Side-chain replacements in a nanobody directed at a putative sterol carrier protein

Target, a putative sterol carrier protein: MYEPFSEAWAKAYCEALNANEAYRQAAATWEGAIVLAVEADPALGLEEKRGIYLDLHHGQCRGARQASPEDFEQAPYVITADARTWKELTEGVMDPVSALMRGKLKLEKGDMAALAGYMMAALELTNTARQVPTLYPEGL

Starting nanobody, numbered sequentially rather than by an antibody scheme: QVQLQESGGGLVQAGGSLRLSCAASGSVSSLNALTWYRQAPGKQREWVATMFDDDDKFYASSVEGRFTLSRDNAKNTVYLQMNSLKPEDTAVYYCNLYRDGTFYWGQGTQVTVSS

This is the structural model for those sequences.
């Protein structure tokens, strides 16, 4: 079991993406690293925003790490949500396109037009996160 | 349960215009996004334009300024107005509806732009 948004979790997620044929096909032309971030929530022990950096390129994850402040600033895409939203997305309860349109997922940095062409990849990204053994905080 | 029907394709001279229609039938309560893709022979399917359910519209850079999305909710139909057509716009155009985690595809309509 991995702690969500940890270094180990990011690496496991990256490996799972590389094993997901549907993701590889849907993201075949995608270029751009993405930081996925969870908002701070002191009630859950998340004292500050945390993220993972995913080096996504042409259907492959070329590497992953816990995101540094420099990664937040320099990555071409930064997508943020609260912890409940991330849990619901990975459980399949929440639809990632709807979440983005309703502001549950926030595109803090990046080009919305570029994302509009990759909705199948977005779905497989969230489906793949579900395959990573994850230890969620109590209260979610 | 949802079926999509494209229409409006055909042969047109460069500089001309066509309007494609994508009509949805069946149990349609809402759409998350309706997207046009195109595929030329021997090439990968290429994103063209997307309309979201809040009427935000996005276009690929290759068509921006020439193609326009609109819709008629009474007919459950989305339109792609294609102006200033170029030979490189020649392709089969597919509409795709994304709703609550499911993709629905039409069968495509051929657009051929002669020089």
């Amino acid at each position: 079991m991995y702690e969500p948004f940890s270094e180990a979790w990011a690496k496991a997620y990256c490996e799972a993406l590389n094993a997901n044929e549907a993701y590889r096909q849907a993201a075949a032309t995608w270029e751009g690293a993405i930081v996925l971030a969870v908002e701070a929530d002191p009630a859950l022990g998340l004292e500050e925003k945390r993220g993972i950096y995913l080096d996504l390129h042409h259907g492959q994850c070329r590497g992953a790490r816990q995101a540094s402040p420099e990664d937040f600033e320099q990555a071409p895409y930064v997508i943020t949500a609260d912890a409940r939203t991330w849990k619901e997305l990975t459980e399949g309860v929440m639809d990632p396109v709807s979440a983005l349109m309703r502001g549950k997922l926030k595109l803090e940095k990046g080009d919305m037009a570029a994302l509009a062409g990759y909705m199948m990849a977005a779905l497989e990204l969230t489906n793949t996160a579900r395959q990573v053994p994850t230890l969620y905080p109590e209260g979610l | 349960q949802v079926q999509l029907q494209e229409s409006g394709g055909g042969l047109v001279q460069a500089g001309g215009s066509l309007r494609l229609s994508c009509a949805a039938s069946g149990s349609v309560s809402s759409l998350n996004a309706l997207t046009w893709y195109r595929q030329a022979p021997g090439k990968q399917r290429e994103w063209v334009a997307t309309m979201f359910d809040d009427d935000d519209k996005f276009y690929a850079s290759s068509v921006e300024g020439r193609f326009t999305l609109s819709r008629d909710n009474a007919k459950n139909t989305v339109y792609l107005q294609m102006n200033s057509l170029k030979p490189e716009d020649t392709a089969v155009y597919y509409c795709n509806l994304y709703r609550d985690g499911t993709f629905y595809w039409g069968q495509g309509t051929q657009v051929t732009v002669s020089s």

All structures and effects on binding are computational predictions, not measurements.

Mutant 1. In silico, the affinity of the Phe103Leu mutant declines relative to the parent sequence. The CDR3 phenylalanine lies against the target's helical residues Met119, Met120 and Leu123, whereas the mutant cannot be placed reliably. Leucine may be too small to cover this hydrophobic patch. Phe103 stays.

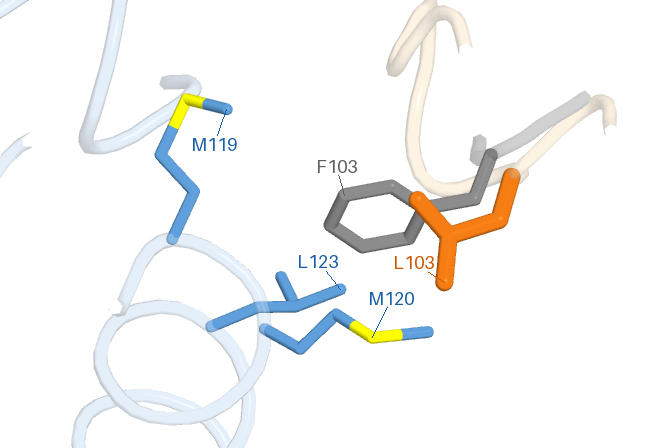
Phe103Leu beside target Met119, Met120 and Leu123, with the old side chain gray, the new one orange and target residues blue. Each close-up shows one of several predicted models, with close polar atoms joined by dashes; some don't hold up in repeat predictions, and the text doesn't count them.

Mutant 2. With Tyr98Gly, modelled binding drops sharply. In CDR3, Tyr98 hydrogen-bonds to target loop residue Asp95 and rests against both it and Val97. Glycine removes the side chain and loosens the backbone, either of which could explain why no dependable pose emerges. The parent sequence is retained.

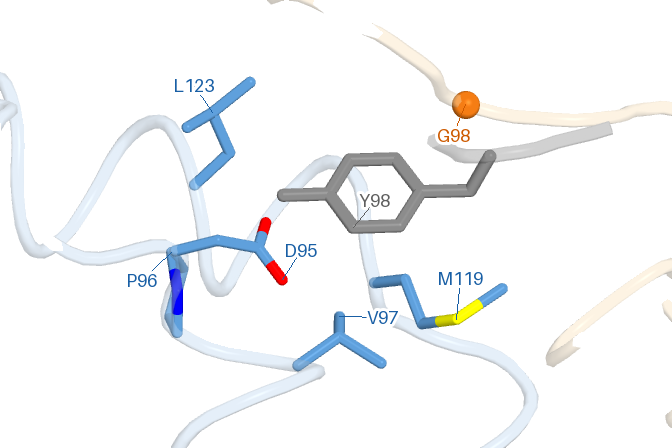
Tyr98Gly near target Asp95, Val97 and Leu123.

Mutant 3. For Phe52Leu, predicted binding improves greatly. The CDR2 phenylalanine contacts target Val97, Met101, Ala116 and Met119; leucine instead meets Ser98 and Arg102 as the nanobody shifts. Framework Tyr37 now hydrogen-bonds to the target's Ala116 backbone, taking over from Thr50, and lies against Gly117. The nanobody's Trp47 moves from target Gly117 to Met101, and its Ala33 leaves Met119. The smaller side chain seems to permit a better overall seating. This mutant becomes the parent sequence.

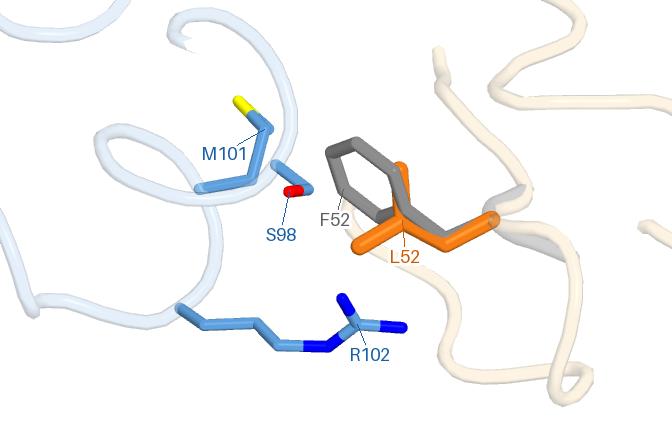
Phe52Leu with target Ser98, Met101 and Arg102.

Mutant 4. Adding Asp56Ser, Tyr98Lys, Gly101Tyr and Phe103Leu is expected to make binding much weaker. No reliable pose is found. The set removes a salt bridge between CDR2 Asp56 and target Arg102, takes away both CDR3 rings tested above, and adds bulk where Gly101 only grazes target Leu123. The individual effects cannot be separated, and none of the replacements is kept.

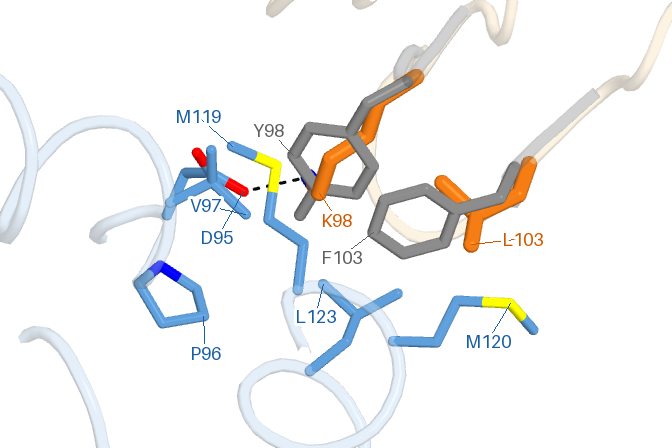
Tyr98Lys and Phe103Leu near target Asp95, Val97, Met119, Met120 and Leu123.

Mutant 5. Should Gly101Arg be made, recognition of the target is predicted to improve. Where CDR3 glycine scarcely reaches the target, arginine lies along Leu123 and hydrogen-bonds to Asn127 on the same helix. Its long aliphatic stem and polar tip apparently outweigh the nearby like charge of target Arg130. The replacement joins the parent sequence.

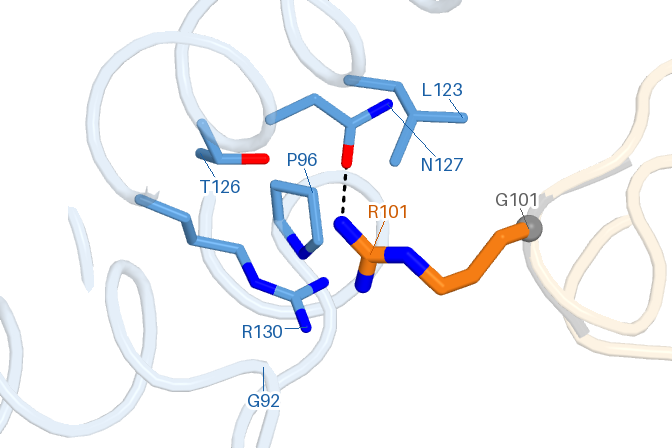
Gly101Arg with target Leu123, Asn127 and Arg130.

Mutant 6. Should Leu52Gly, Asp53Leu, Tyr98Leu and Phe103Leu be adopted, the target is expected to be held far more weakly. The model settles on no trustworthy complex. CDR2 gives up the leucine that touches target Ser98 and Arg102, along with the Asp53 salt bridge to Arg102, while CDR3 again loses two rings. Any of these could contribute, and the set is discarded.

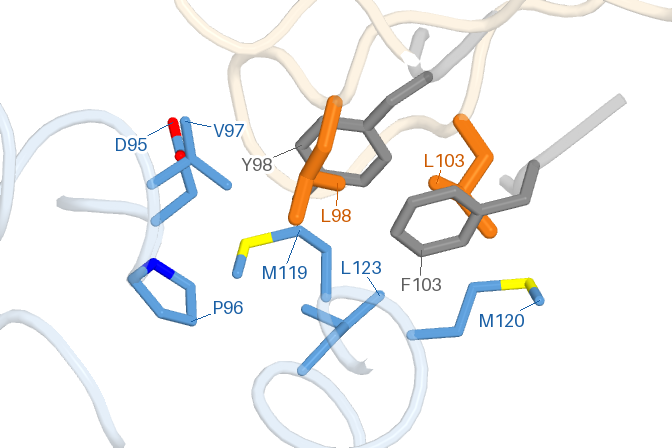
Tyr98Leu and Phe103Leu near target Asp95, Val97, Met119, Met120 and Leu123.

Mutant 7. In silico, the affinity of Asp53Gly falls below that of the parent sequence. The salt bridge to target Arg102 disappears, glycine makes no lasting contact, and neighbouring Leu52 loses its hold on target Ser98. The aspartate probably provides charge pairing and may also steady CDR2. It is retained.

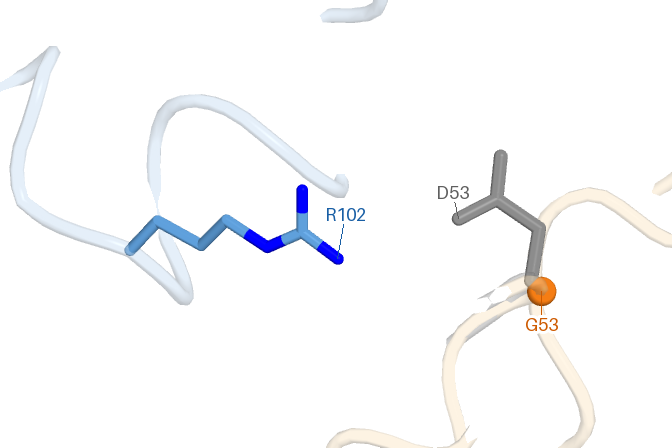
Asp53Gly beside target Arg102.

Mutant 8. With Phe58Tyr, modelled binding drops steeply. Either ring rests on target Met101 from this CDR2 position, although the mutant loses the contact between its Leu52 and target Ser98. The added hydroxyl may be poorly accommodated, but the contacts do not explain so large an effect. Phe58 stays.

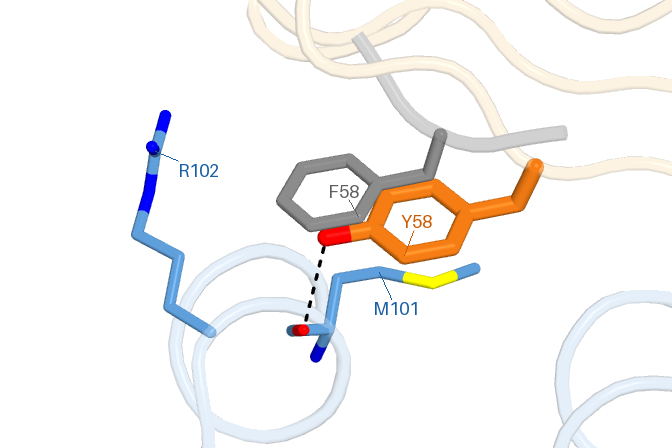
Phe58Tyr with target Met101 and Arg102.

Mutant 9. For Asp55Gly, predicted binding persists essentially unchanged. Neither residue engages the target consistently, and a new hydrogen bond from framework Gln44 to target Tyr118 brings no evident benefit. Unlike Asp53, this CDR2 aspartate appears dispensable. The replacement is not carried forward.

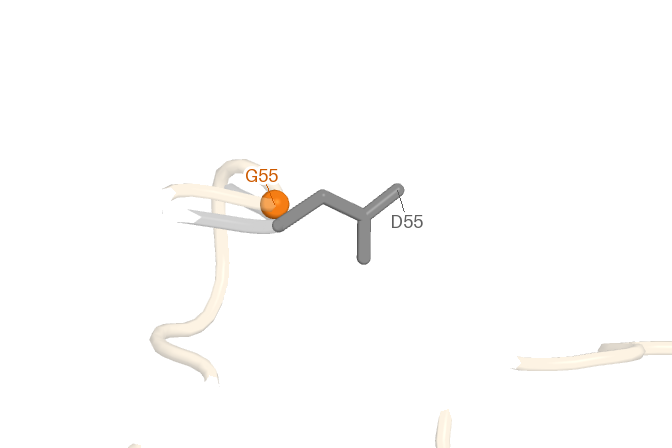
Asp55Gly, with no target residue close enough to be drawn.

Mutant 10. Adding Asp54Ile is expected to make binding weaker. Asp54 is another CDR2 salt-bridge partner of target Arg102, and isoleucine finds no stable contact in its place. A hydrophobic side chain seems to offer little beside this positive charge. The parent sequence stands.

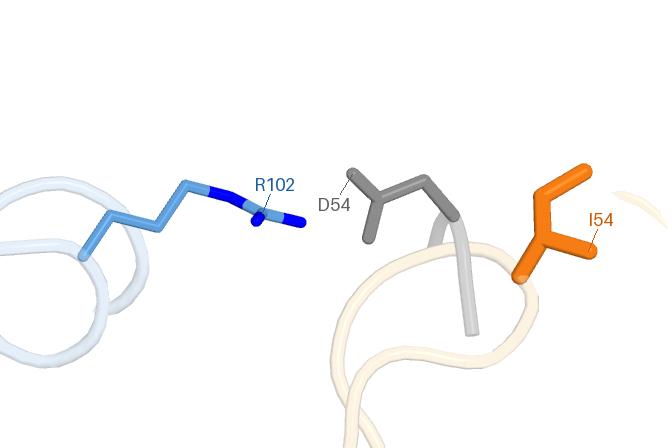
Asp54Ile beside target Arg102.

Mutant 11. Should Asp54Glu be made, recognition is predicted to deteriorate markedly. Glutamate keeps the charge, yet the salt bridge to target Arg102 is lost and the nanobody moves. Its Tyr37 leaves target Ala116 and Gly117, its Trp47 returns from Met101 to Gly117, and its Phe58 meets Met112 and Ala113. This resembles the starting arrangement and suggests that side-chain length matters here as well as charge. Asp54 stays.

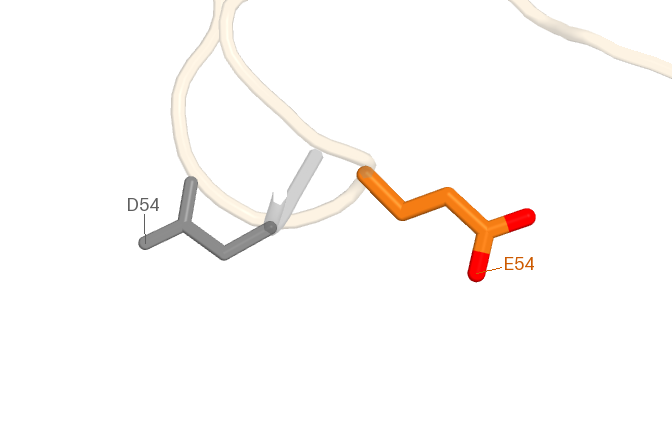
Asp54Glu, with no target residue near enough to show.

Mutant 12. Should Ser30Asp, Asn32Gln, Tyr98Phe and Asp100Arg be adopted, the target is expected to be held more tightly. In CDR1, Gln32 hydrogen-bonds to target Asp95, which the shorter asparagine does not steadily reach. Phe98 gives up the tyrosine's hydrogen bond to Asp95 but still rests on it and Val97, and gains target Leu123 as the nanobody's Arg101 leaves that residue. Positions 30 and 100 make no persistent contact before or after. No single replacement can be credited, and all four enter the parent sequence.

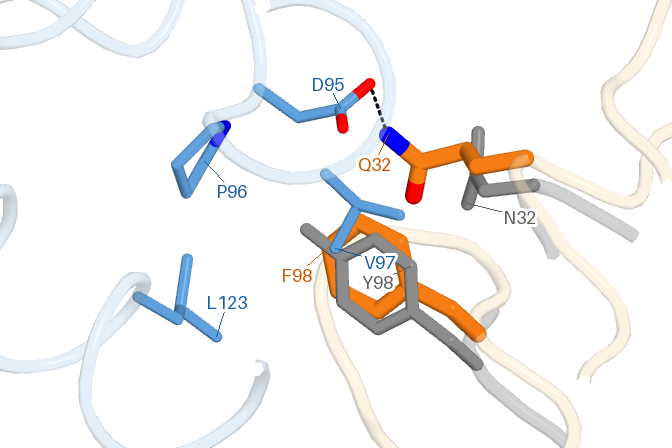
Tyr98Phe and Asn32Gln with target Asp95, Val97 and Leu123.

Mutant 13. In silico, the affinity of Asp54Trp declines greatly relative to the parent sequence. The large ring makes no stable contact to replace the salt bridge with target Arg102, and the nanobody's Thr50 comes away from target Met119. As with isoleucine and glutamate, the lost ion pair is a likely cause. The replacement is dropped.

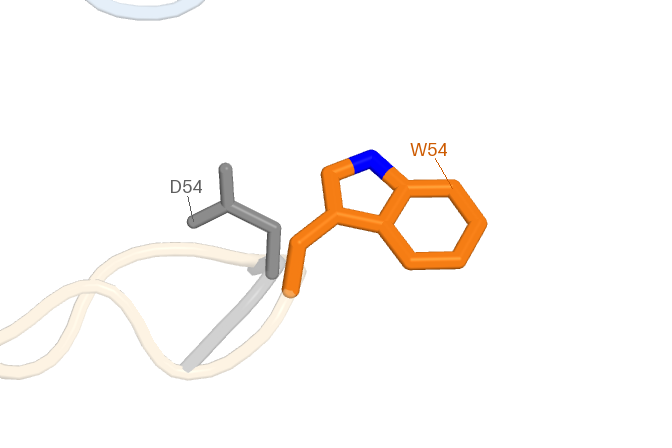
Asp54Trp, with no target residue within drawing range.

Mutant 14. With Arg101Lys, modelled binding drops. Lysine hydrogen-bonds to the backbone of target loop residue Gly92, giving up the arginine's bond to Asn127. Positive charge alone therefore seems insufficient, and the longer reach of arginine may be what suits this site. Arg101 stays.

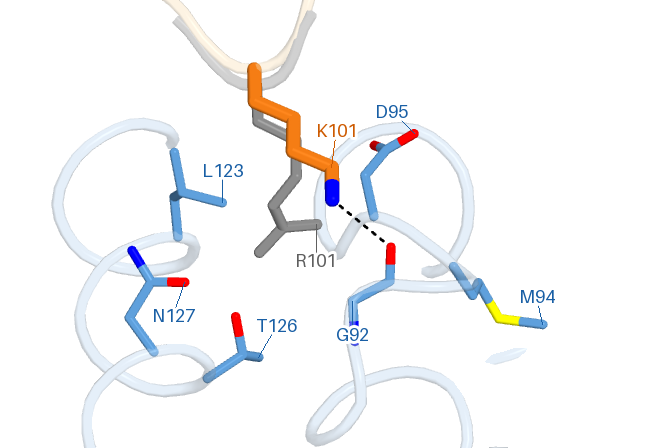
Arg101Lys with target Gly92, Leu123 and Asn127.

Mutant 15. For Gln32Lys, predicted binding deteriorates severely. Although lysine could in principle pair with target Asp95, it only brushes that residue, and the glutamine's hydrogen bond is lost. The nanobody's Thr50 also leaves target Met119, while its Gln44 gains a contact with target Thr29. The neutral amide appears to fit better and is retained.

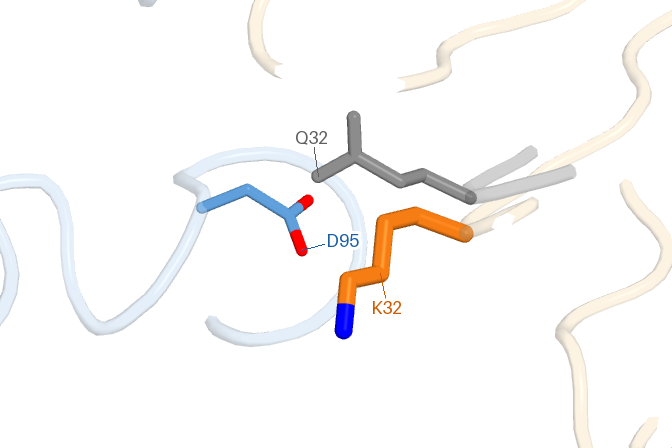
Gln32Lys beside target Asp95.

Mutant 16. Adding Thr50Ser, Asp54Arg, Asp56Glu and Phe98Tyr is expected to make binding much weaker. Ser50 only skims target Met101 and Met119, whereas threonine sits against Met119. Arg54 forfeits the salt bridge to target Arg102, but Glu56 keeps its own and also lies against that arginine. Tyr98 preserves the ring contacts and regains a hydrogen bond to target Asp95. Earlier mutants make position 54 a plausible cause, though it is not isolated here. The parent sequence stands.

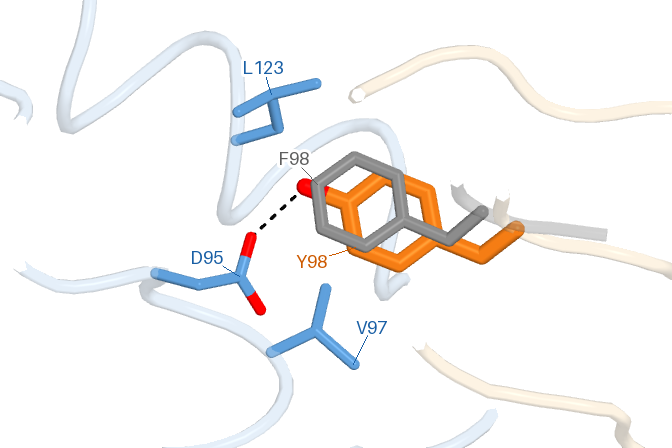
Phe98Tyr with target Asp95, Val97 and Leu123.

Mutant 17. Should Thr35Met, Phe58Val, Phe98Lys and Phe103Val be made, recognition is predicted to deteriorate sharply. No credible pose is obtained. The set enlarges Thr35, which lightly touches target Met119, and removes three rings that together cover target Asp95, Val97, Met101, Met119, Met120 and Leu123. Loss of this largely hydrophobic contact is a likely explanation, though no single replacement can be blamed. None is kept.

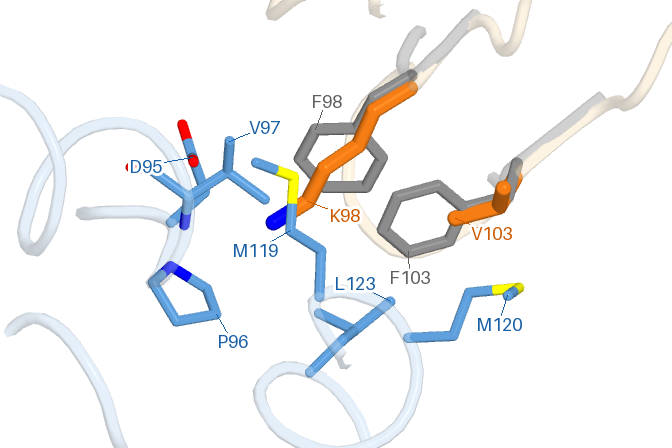
Phe98Lys and Phe103Val near target Asp95, Val97, Met119, Met120 and Leu123.

The best design overall is mutant 12, which carries Ser30Asp, Asn32Gln, Phe52Leu, Tyr98Phe, Asp100Arg and Gly101Arg. Its interface is modelled with confidence, and its predicted binding is far better than that of the starting nanobody.

Final sequence: QVQLQESGGGLVQAGGSLRLSCAASGSVSDLQALTWYRQAPGKQREWVATMLDDDDKFYASSVEGRFTLSRDNAKNTVYLQMNSLKPEDTAVYYCNLFRRRTFYWGQGTQVTVSS

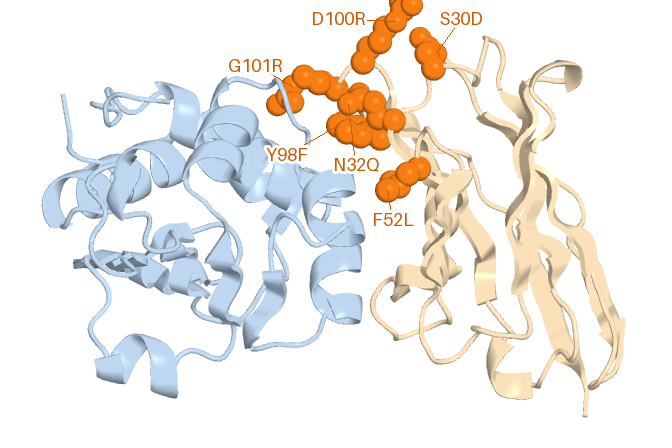
The final complex, with the target pale blue, the nanobody pale orange and side chains that differ from the start as orange spheres.

For this target, the predictions favor aromatic cover of the hydrophobic helical surface. The nanobody's Phe98 lies on target Val97 and Leu123, its Phe103 on Met119, Met120 and Leu123, and its Phe58 on Met101. The framework adds Trp47 on target Met101, Ala113 and Ala116, Trp105 on Met120, and hydrogen bonds from Tyr37 and Arg45 to the target backbone at Ala116 and Gly117. Those framework residues are not varied here. At nanobody position 52, leucine is strongly preferred to phenylalanine.

Around this core, the predictions favor aspartates at nanobody positions 53, 54 and 56 facing target Arg102, glutamine at 32 for target Asp95, and arginine at 101 for target Asn127. They argue against giving up the ring at 98 or 103, adding a hydroxyl at 58, removing Asp53, or placing lysine at 32 or 101. Every replacement tried at Asp54 is disfavored, even glutamate, so a matching charge appears to help only when the side chain also has the length and shape to meet its partner.